Side-chain changes in a minibinder against a 4,5-dioxygenase

An isoleucine stands out from a helix rich in lysine and glutamate on the target, a 4,5-dioxygenase from Pseudomonadota. A 71-residue minibinder is modelled against this helix. All structures and binding outcomes here are computed predictions, with no measurements behind them.

Target sequence: MKYHAHIYWTSKFEKEIALELRIPLHNNKCGLGKIHDTQVGPHTFPMYQVSFDDSNKNFVEAFLKTHRNGLSILLHQITKEGDLYDHTLGARWLGNELKLNLEIFEEE

Starting binder: MHEELLIEALRHLIDTDSDRPLPGKGFLAKWGKEQAKDNPDLLRFYEKVLEAKTAEEYIEIAKEFIKKQNN

A model of the two together, with the target as the first chain:
Amino acid sequence: MKYHAHIYWTSKFEKEIALELRIPLHNNKCGLGKIHDTQVGPHTFPMYQVSFDDSNKNFVEAFLKTHRNGLSILLHQITKEGDLYDHTLGARWLGNELKLNLEIFEEE
Amino acid sequence: MHEELLIEALRHLIDTDSDRPLPGKGFLAKWGKEQAKDNPDLLRFYEKVLEAKTAEEYIEIAKEFIKKQNN
């Protein structure tokens, strides 16, 4: 099973926290996406993607739950249901839920 | 890649001239120190961060680290 986490920030101080999290995530077998300081895809806030799988899922979820320091994080599995399901019914939020632009998925 | 990710975070910290301590800097430094076991420059950096008591001290440690990497 493969998973994504999206780590968002809403201020320069939250970005400091988000950038520091990349170090332990990388060192614990996560793939790190590009830093998006502007809207991309469904993500209306700045964020980066973290890629992980079953081998480190328990660590990644426990780590983010413990050390997000107030950041909003979207957690979801990569399923064959598709991106709309994965970002909605198949998703879990840590912290405040942020609005997504879901219209991009409905053309699929 | 550890050093590159650290420099990325430190440049953002310095560019914003933050006067706020980063949340969890002590914890992240402990994690970083364990992952830096074979890199004496990283170990020294994280040891200094663990001793820092203010955001100003942290920023000065960050500036010193980046300066050494450019030399």

Each mutant is made from, and compared with, the reference: the best design so far, initially the starting binder.

Mutant 1. In which direction does L5W push binding? Prediction: Sharply downward. Leu5, on the binder's first helix, nestles among target Arg22, Ile23, His26 and Leu32. With tryptophan there, no reliable binding pose emerges, suggesting that the double ring is too bulky for this niche. Leu5 stays.

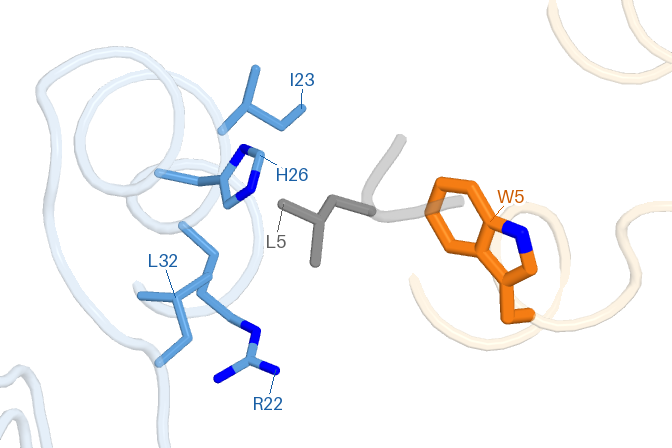
L5W overlaid on the earlier pose, with the old side chain gray, the new one orange, and target Arg22, Ile23, His26 and Leu32 blue. Throughout, dashed lines are the polar contacts of just the one model drawn; a bond that most other predictions lack is treated as absent in the text.

Mutant 2. Does M1N make the binder bind the target better? Prediction: No, it binds far worse. The binder's terminal Met1 rests against target His26, whereas the asparagine mutant cannot be placed with confidence. A short polar amide may substitute poorly for a flexible, nonpolar chain against that ring. Met1 stays.

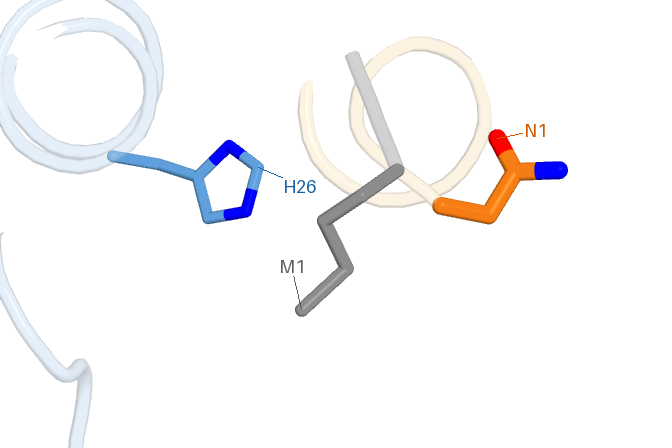
M1N overlaid on the earlier pose, beside target His26.

Mutant 3. Would L13I, D17G and P23I together be a gain or a loss for binding? Prediction: A gain. On the first helix, Ile13 settles against target Glu16, which Leu13 only grazes. In the binder's loop, position 17 has no lasting contact before or after, and Ile23 loses proline's faint touch on target Glu20. Elsewhere, binder Glu8 reaches target Leu19, and the backbone of binder Trp31 hydrogen-bonds to target Asn27. No single mutation can take the credit, and all three enter the reference.

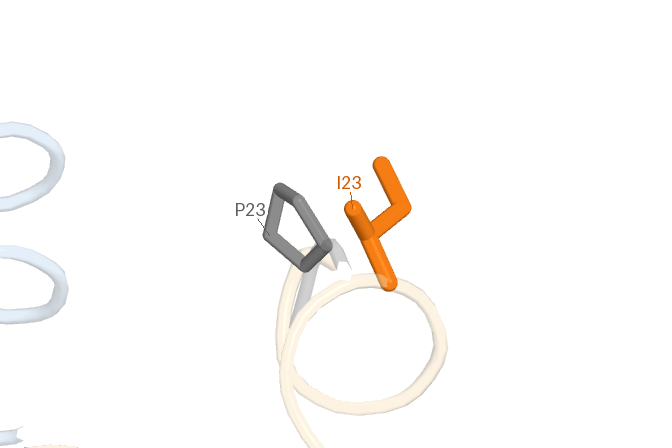
P23I with the old binder overlaid on the new pose, and no target residue near enough to draw.

Mutant 4. How does the mutant with H2R, L5I and L6V bind compared with the reference? Prediction: Much more weakly. Binder Leu5 and Leu6 both press on target Ile23, and His2 brushes it. The mutant has no dependable pose. Two beta-branched residues may fit this helical face poorly, but their effect cannot be separated from the arginine's. None is kept.

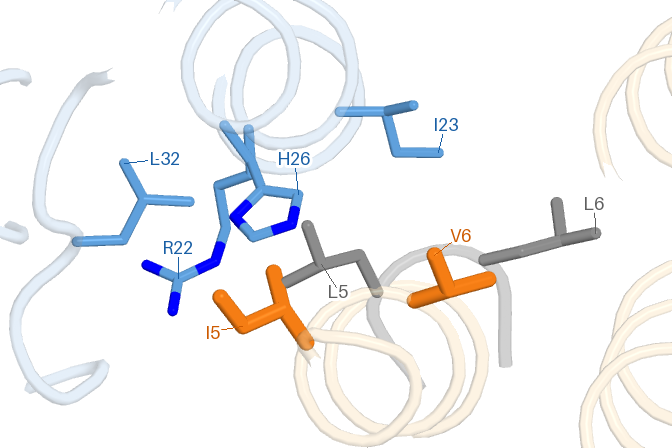
L5I and L6V near target Arg22, Ile23, His26 and Leu32.

Mutant 5. Is binding preserved, improved or reduced following E8V? Prediction: Greatly reduced. Glu8, on the binder's first helix, forms a salt bridge with target Arg22 and lies against Leu19. Valine leaves the binder's placement uncertain, probably because it has neither the charge nor the reach to pair with arginine. Glu8 stays.

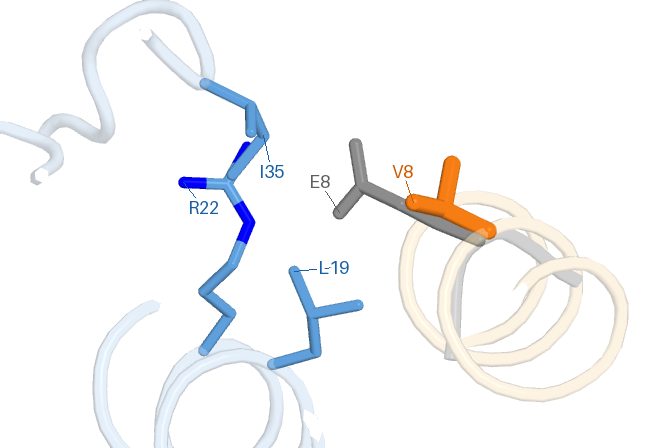
E8V overlaid on the earlier pose, with target Leu19, Arg22 and Ile35.

Mutant 6. How does A9E change affinity for the target? Prediction: It probably lowers it a great deal. Ala9, on the binder's first helix, touches target Leu19, and the glutamate mutant yields no convincing complex. The likely cause is a negative charge brought close to target Glu16 and Glu20. The mutation is dropped.

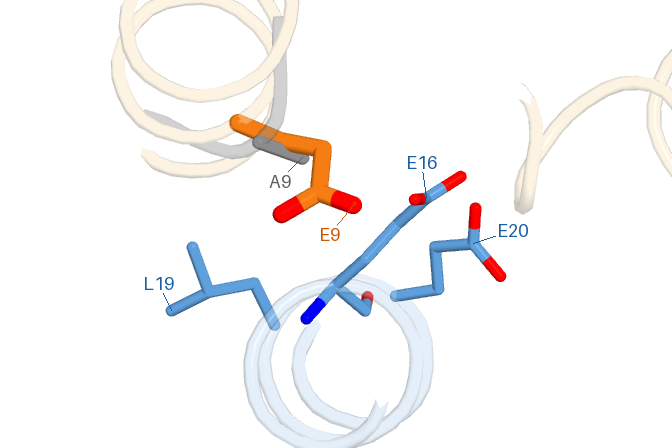
A9E overlaid on the earlier pose, with target Glu16, Leu19 and Glu20.

Mutant 7. In which direction does L28V push binding? Prediction: Downward. Leu28, on the binder's second helix, skims target Glu20 and Ile23. Valine sits against Glu20 alone, and the backbone hydrogen bond from binder Trp31 to target Asn27 disappears. The shorter, branched side chain may shift how this helix lies. Leu28 stays.

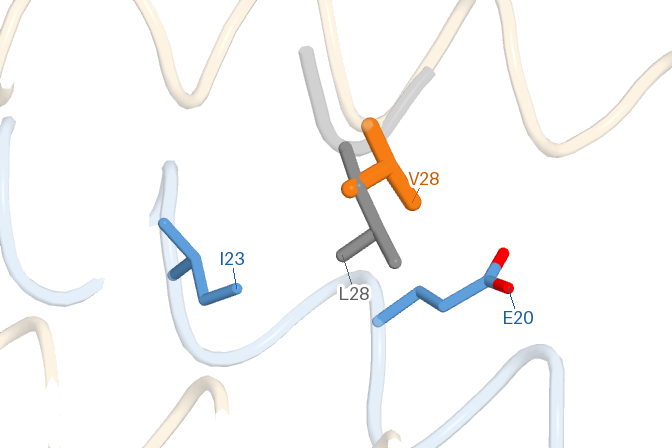
L28V beside target Glu20 and Ile23.

Mutant 8. Does F27N make the binder bind better? Prediction: Yes, binding goes up. Phe27, on the binder's second helix, covers target Glu20, Pro24, Phe63 and His67, while its replacement makes no persistent contact. Binder Trp31, however, gains target Leu21 and His67, giving up Phe59 and its hydrogen bond to target Asn27. Removing one aromatic ring may let the other seat better. This mutant becomes the reference.

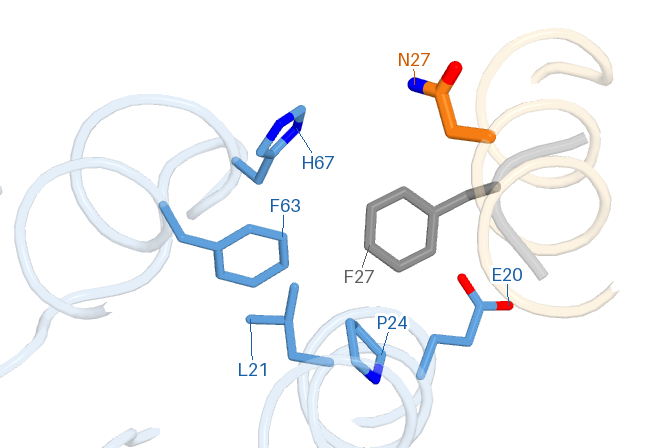
F27N with target Glu20, Leu21, Pro24, Phe63 and His67.

Mutant 9. Would H12K be a gain or a loss for binding? Prediction: A large loss. His12, on the binder's first helix, hydrogen-bonds to the backbone of target Lys12 and fits among Lys12, Lys15, Glu16 and Leu19. No trustworthy pose remains with lysine, which lacks the ring and may be repelled by the two target lysines. His12 stays.

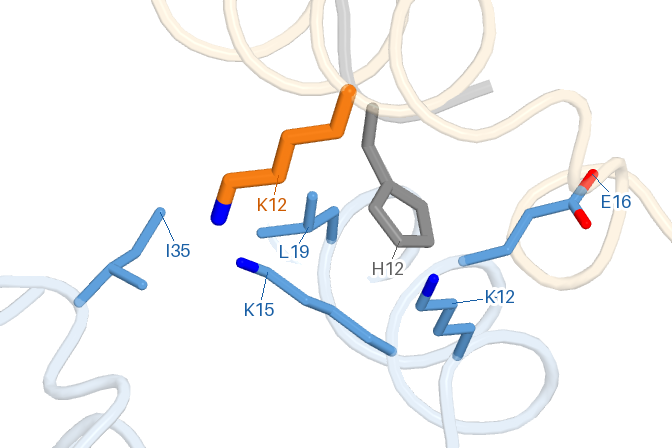
H12K overlaid on the earlier pose, with target Lys12, Lys15, Glu16, Leu19 and Ile35.

Mutant 10. How does the W31H mutant bind compared with the reference? Prediction: More weakly. Trp31, on the binder's second helix, spans target Leu21, Pro24, Phe63 and His67. Histidine holds none of them steadily, presumably being too small and polar for this largely hydrophobic patch. Trp31 stays.

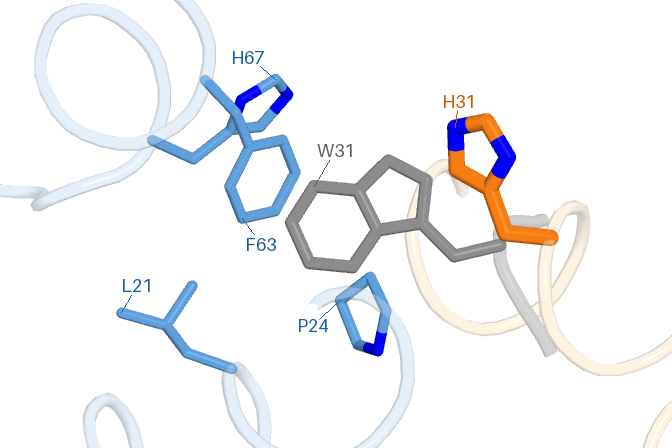
W31H with target Leu21, Pro24, Phe63 and His67.

Mutant 11. Is binding preserved, improved or reduced following H12F? Prediction: Reduced. Phenylalanine keeps histidine's packing against target Lys12, Lys15, Glu16 and Leu19, but cannot hydrogen-bond to the Lys12 backbone. Binder Trp31 also loses target Leu21. A ring alone therefore seems to do only part of histidine's job, and His12 stays.

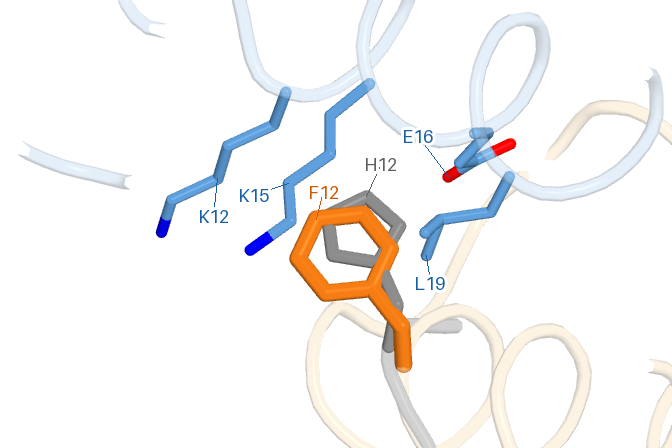
H12F among target Lys12, Lys15, Glu16 and Leu19.

Mutant 12. How does I23P change affinity? Prediction: It probably raises it. Neither residue at this binder loop position keeps in touch with the target, so contacts do not explain the result. Proline, the starting residue, may usefully stiffen the loop. Pro23 returns to the reference, while Ile13 and Gly17 remain.

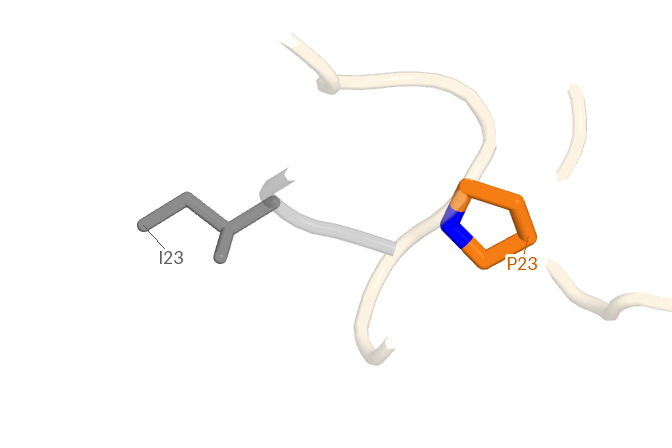
I23P with the old binder overlaid on the new pose, and no target residue within drawing range.

Mutant 13. In which direction does L6G push binding? Prediction: Steeply downward. Binder Leu6 leans on target Ile23, and the glycine mutant finds no well-defined pose. Glycine removes the hydrophobic side chain and may also loosen the first helix. Leu6 stays.

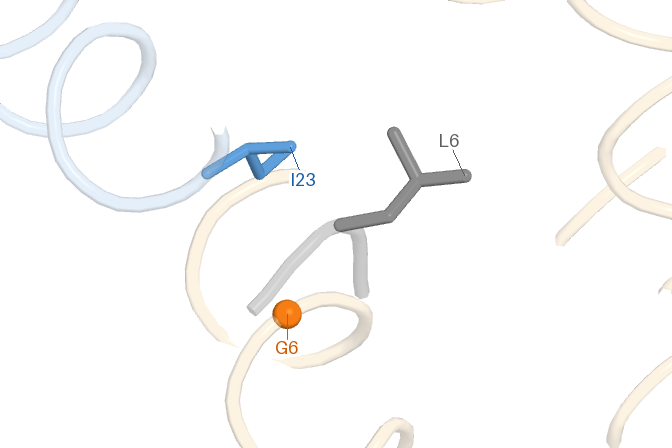
L6G overlaid on the earlier pose, beside target Ile23.

Mutant 14. Do L5F, G17S and D19A together improve binding? Prediction: No, the mutant binds far worse. In the reference, binder Leu5 fills its niche by target Ile23, Gly17 grazes target Phe13 and Glu16, and Asp19 meets Phe13 close to the like charge of Glu16. The mutant cannot be reliably positioned, despite shedding that charge. Crowding at position 5 would echo L5W, although either loop mutation could contribute. None is kept.

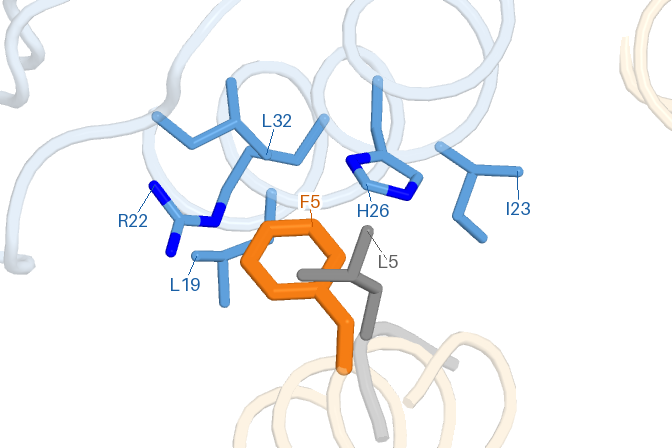
L5F overlaid on the earlier pose, with target Leu19, Arg22, Ile23, His26 and Leu32.

Mutant 15. Would T16I be a gain or a loss for binding? Prediction: A large loss. At the end of the binder's first helix, threonine and isoleucine both contact target Lys12, and the mutant even adds a salt bridge from binder Arg20 to target Glu16. These contacts leave the loss unexplained. Thr16 stays.

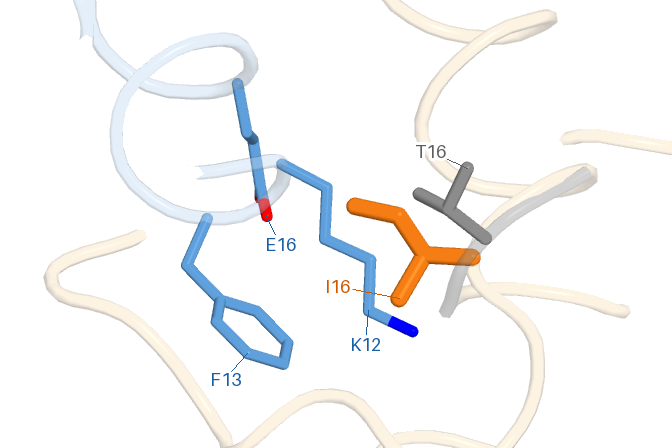
T16I near target Lys12, Phe13 and Glu16.

Mutant 16. How does the R20E mutant bind compared with the reference? Prediction: Much more weakly. Arg20, in the binder's loop, lies along target Glu16 and Ile17 and forms a salt bridge with Glu20. Glutamate keeps none of this, probably because the acidic surface repels it. The first helix's contacts shift too: binder His12 trades target Lys12 for Ile35 and Asp37, binder Thr16 hydrogen-bonds to target Lys15, and binder Leu5 loses target Arg22. Arg20 stays.

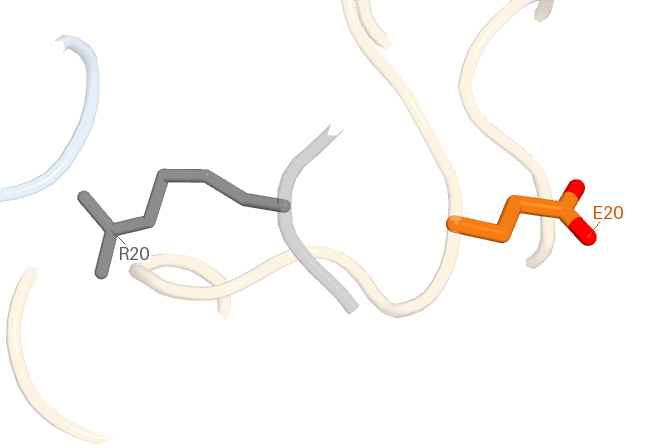
R20E with the old binder overlaid on the new pose, and no target residue close enough to show.

Mutant 17. Is binding preserved, improved or reduced following A9L? Prediction: Improved. Binder Ala9 reaches only target Leu19, whereas leucine also meets Glu16 and Glu20, and binder Gln35 gains contact with target Ile23. Set beside A9E, this suggests room for a larger side chain if it is nonpolar. Leu9 joins the reference.

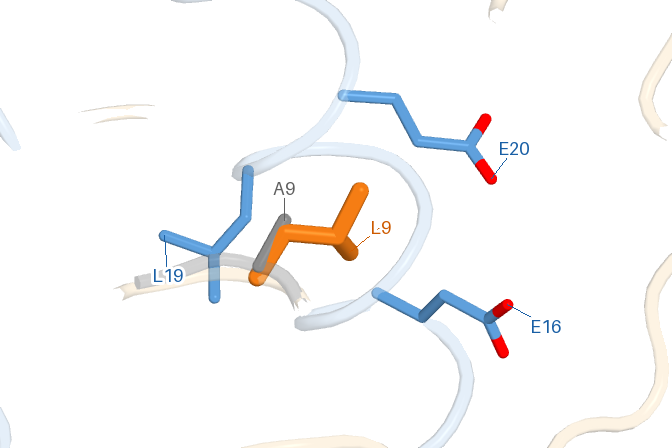
A9L with target Glu16, Leu19 and Glu20.

Mutant 18. How do D19P, L28V and Q35L together change affinity? Prediction: They probably lower it. Binder Pro19 retains the contact with target Phe13, and Val28 again settles on target Glu20. On the second helix, Leu35 keeps target Ile23 and Asn27 and adds Pro24, but loses glutamine's hydrogen bond to the Ile23 backbone. New contacts from binder Glu8, Arg20 and Trp31 do not compensate. The lost bond may matter, but L28V is already unfavorable alone in mutant 7. None is kept.

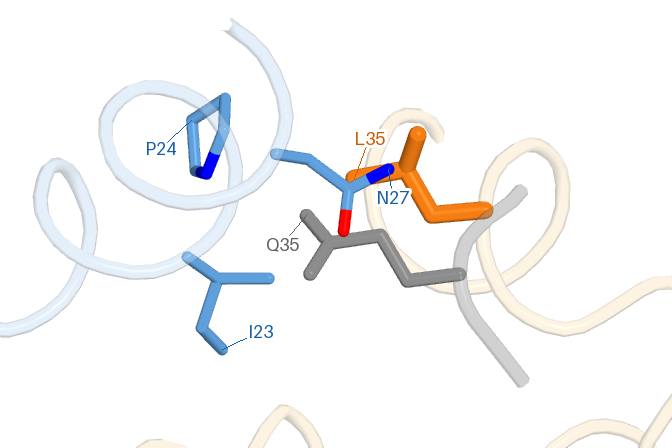
Q35L beside target Ile23, Pro24 and Asn27.

Mutant 19. In which direction do M1L, L5K and R20H push binding? Prediction: Far downward. Binder Met1 now only brushes target His26, but Leu5 occupies its niche and Arg20 pairs with target Glu20. The mutant has no credible pose. Placing lysine beside target Arg22 and removing the salt bridge are both plausible causes, though neither is isolated. None is kept.

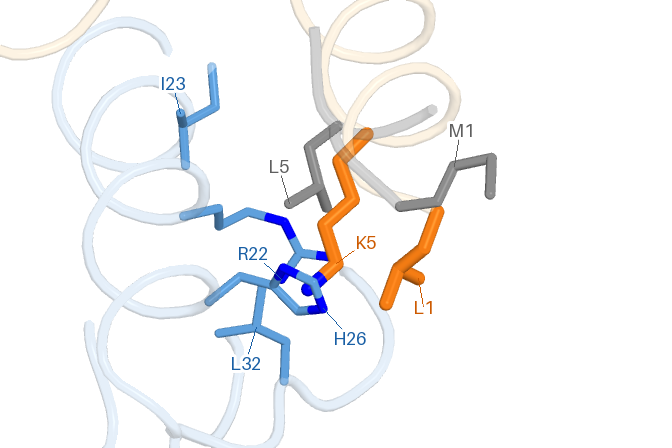
L5K and M1L overlaid on the earlier pose, with target Arg22, Ile23, His26 and Leu32.

The best design overall is mutant 17, which carries A9L, L13I, D17G and F27N and is predicted to bind far better than the start.

Final binder: MHEELLIELLRHIIDTGSDRPLPGKGNLAKWGKEQAKDNPDLLRFYEKVLEAKTAEEYIEIAKEFIKKQNN

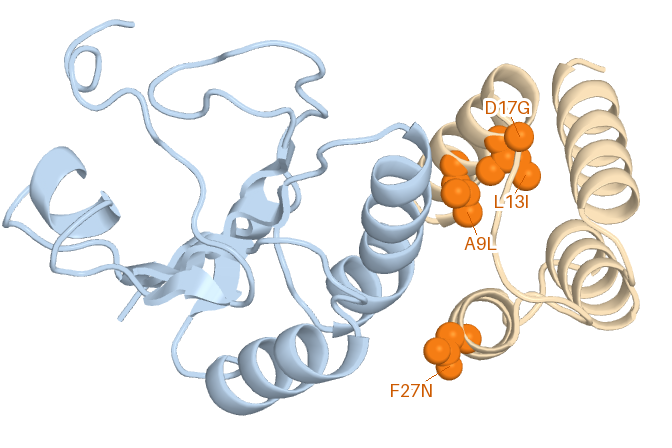
The final complex, with the target pale blue, the binder pale orange, and side chains that differ from the start as orange spheres.

Against this target, the predictions favor a first helix with leucines at positions 5 and 6 around target Ile23, and another at position 9 over target Leu19. They favor complementary charges, with binder Glu8 facing target Arg22 and binder Arg20 facing target Glu20. Binder position 12 does best with histidine, which offers both a ring and a hydrogen bond, and position 16 prefers threonine to isoleucine. Ile13 and Gly17 are supported only in combination.

On the second helix, the predictions favor Trp31 against target Leu21, Pro24, Phe63 and His67, accompanied by binder Asn27, Leu28 and perhaps Gln35, with proline at loop position 23. They argue against aromatic bulk at binder position 5, glycine at 6, valine at 8 or 28, negative charge at 9 or 20, lysine at 12, and a small polar ring at 31.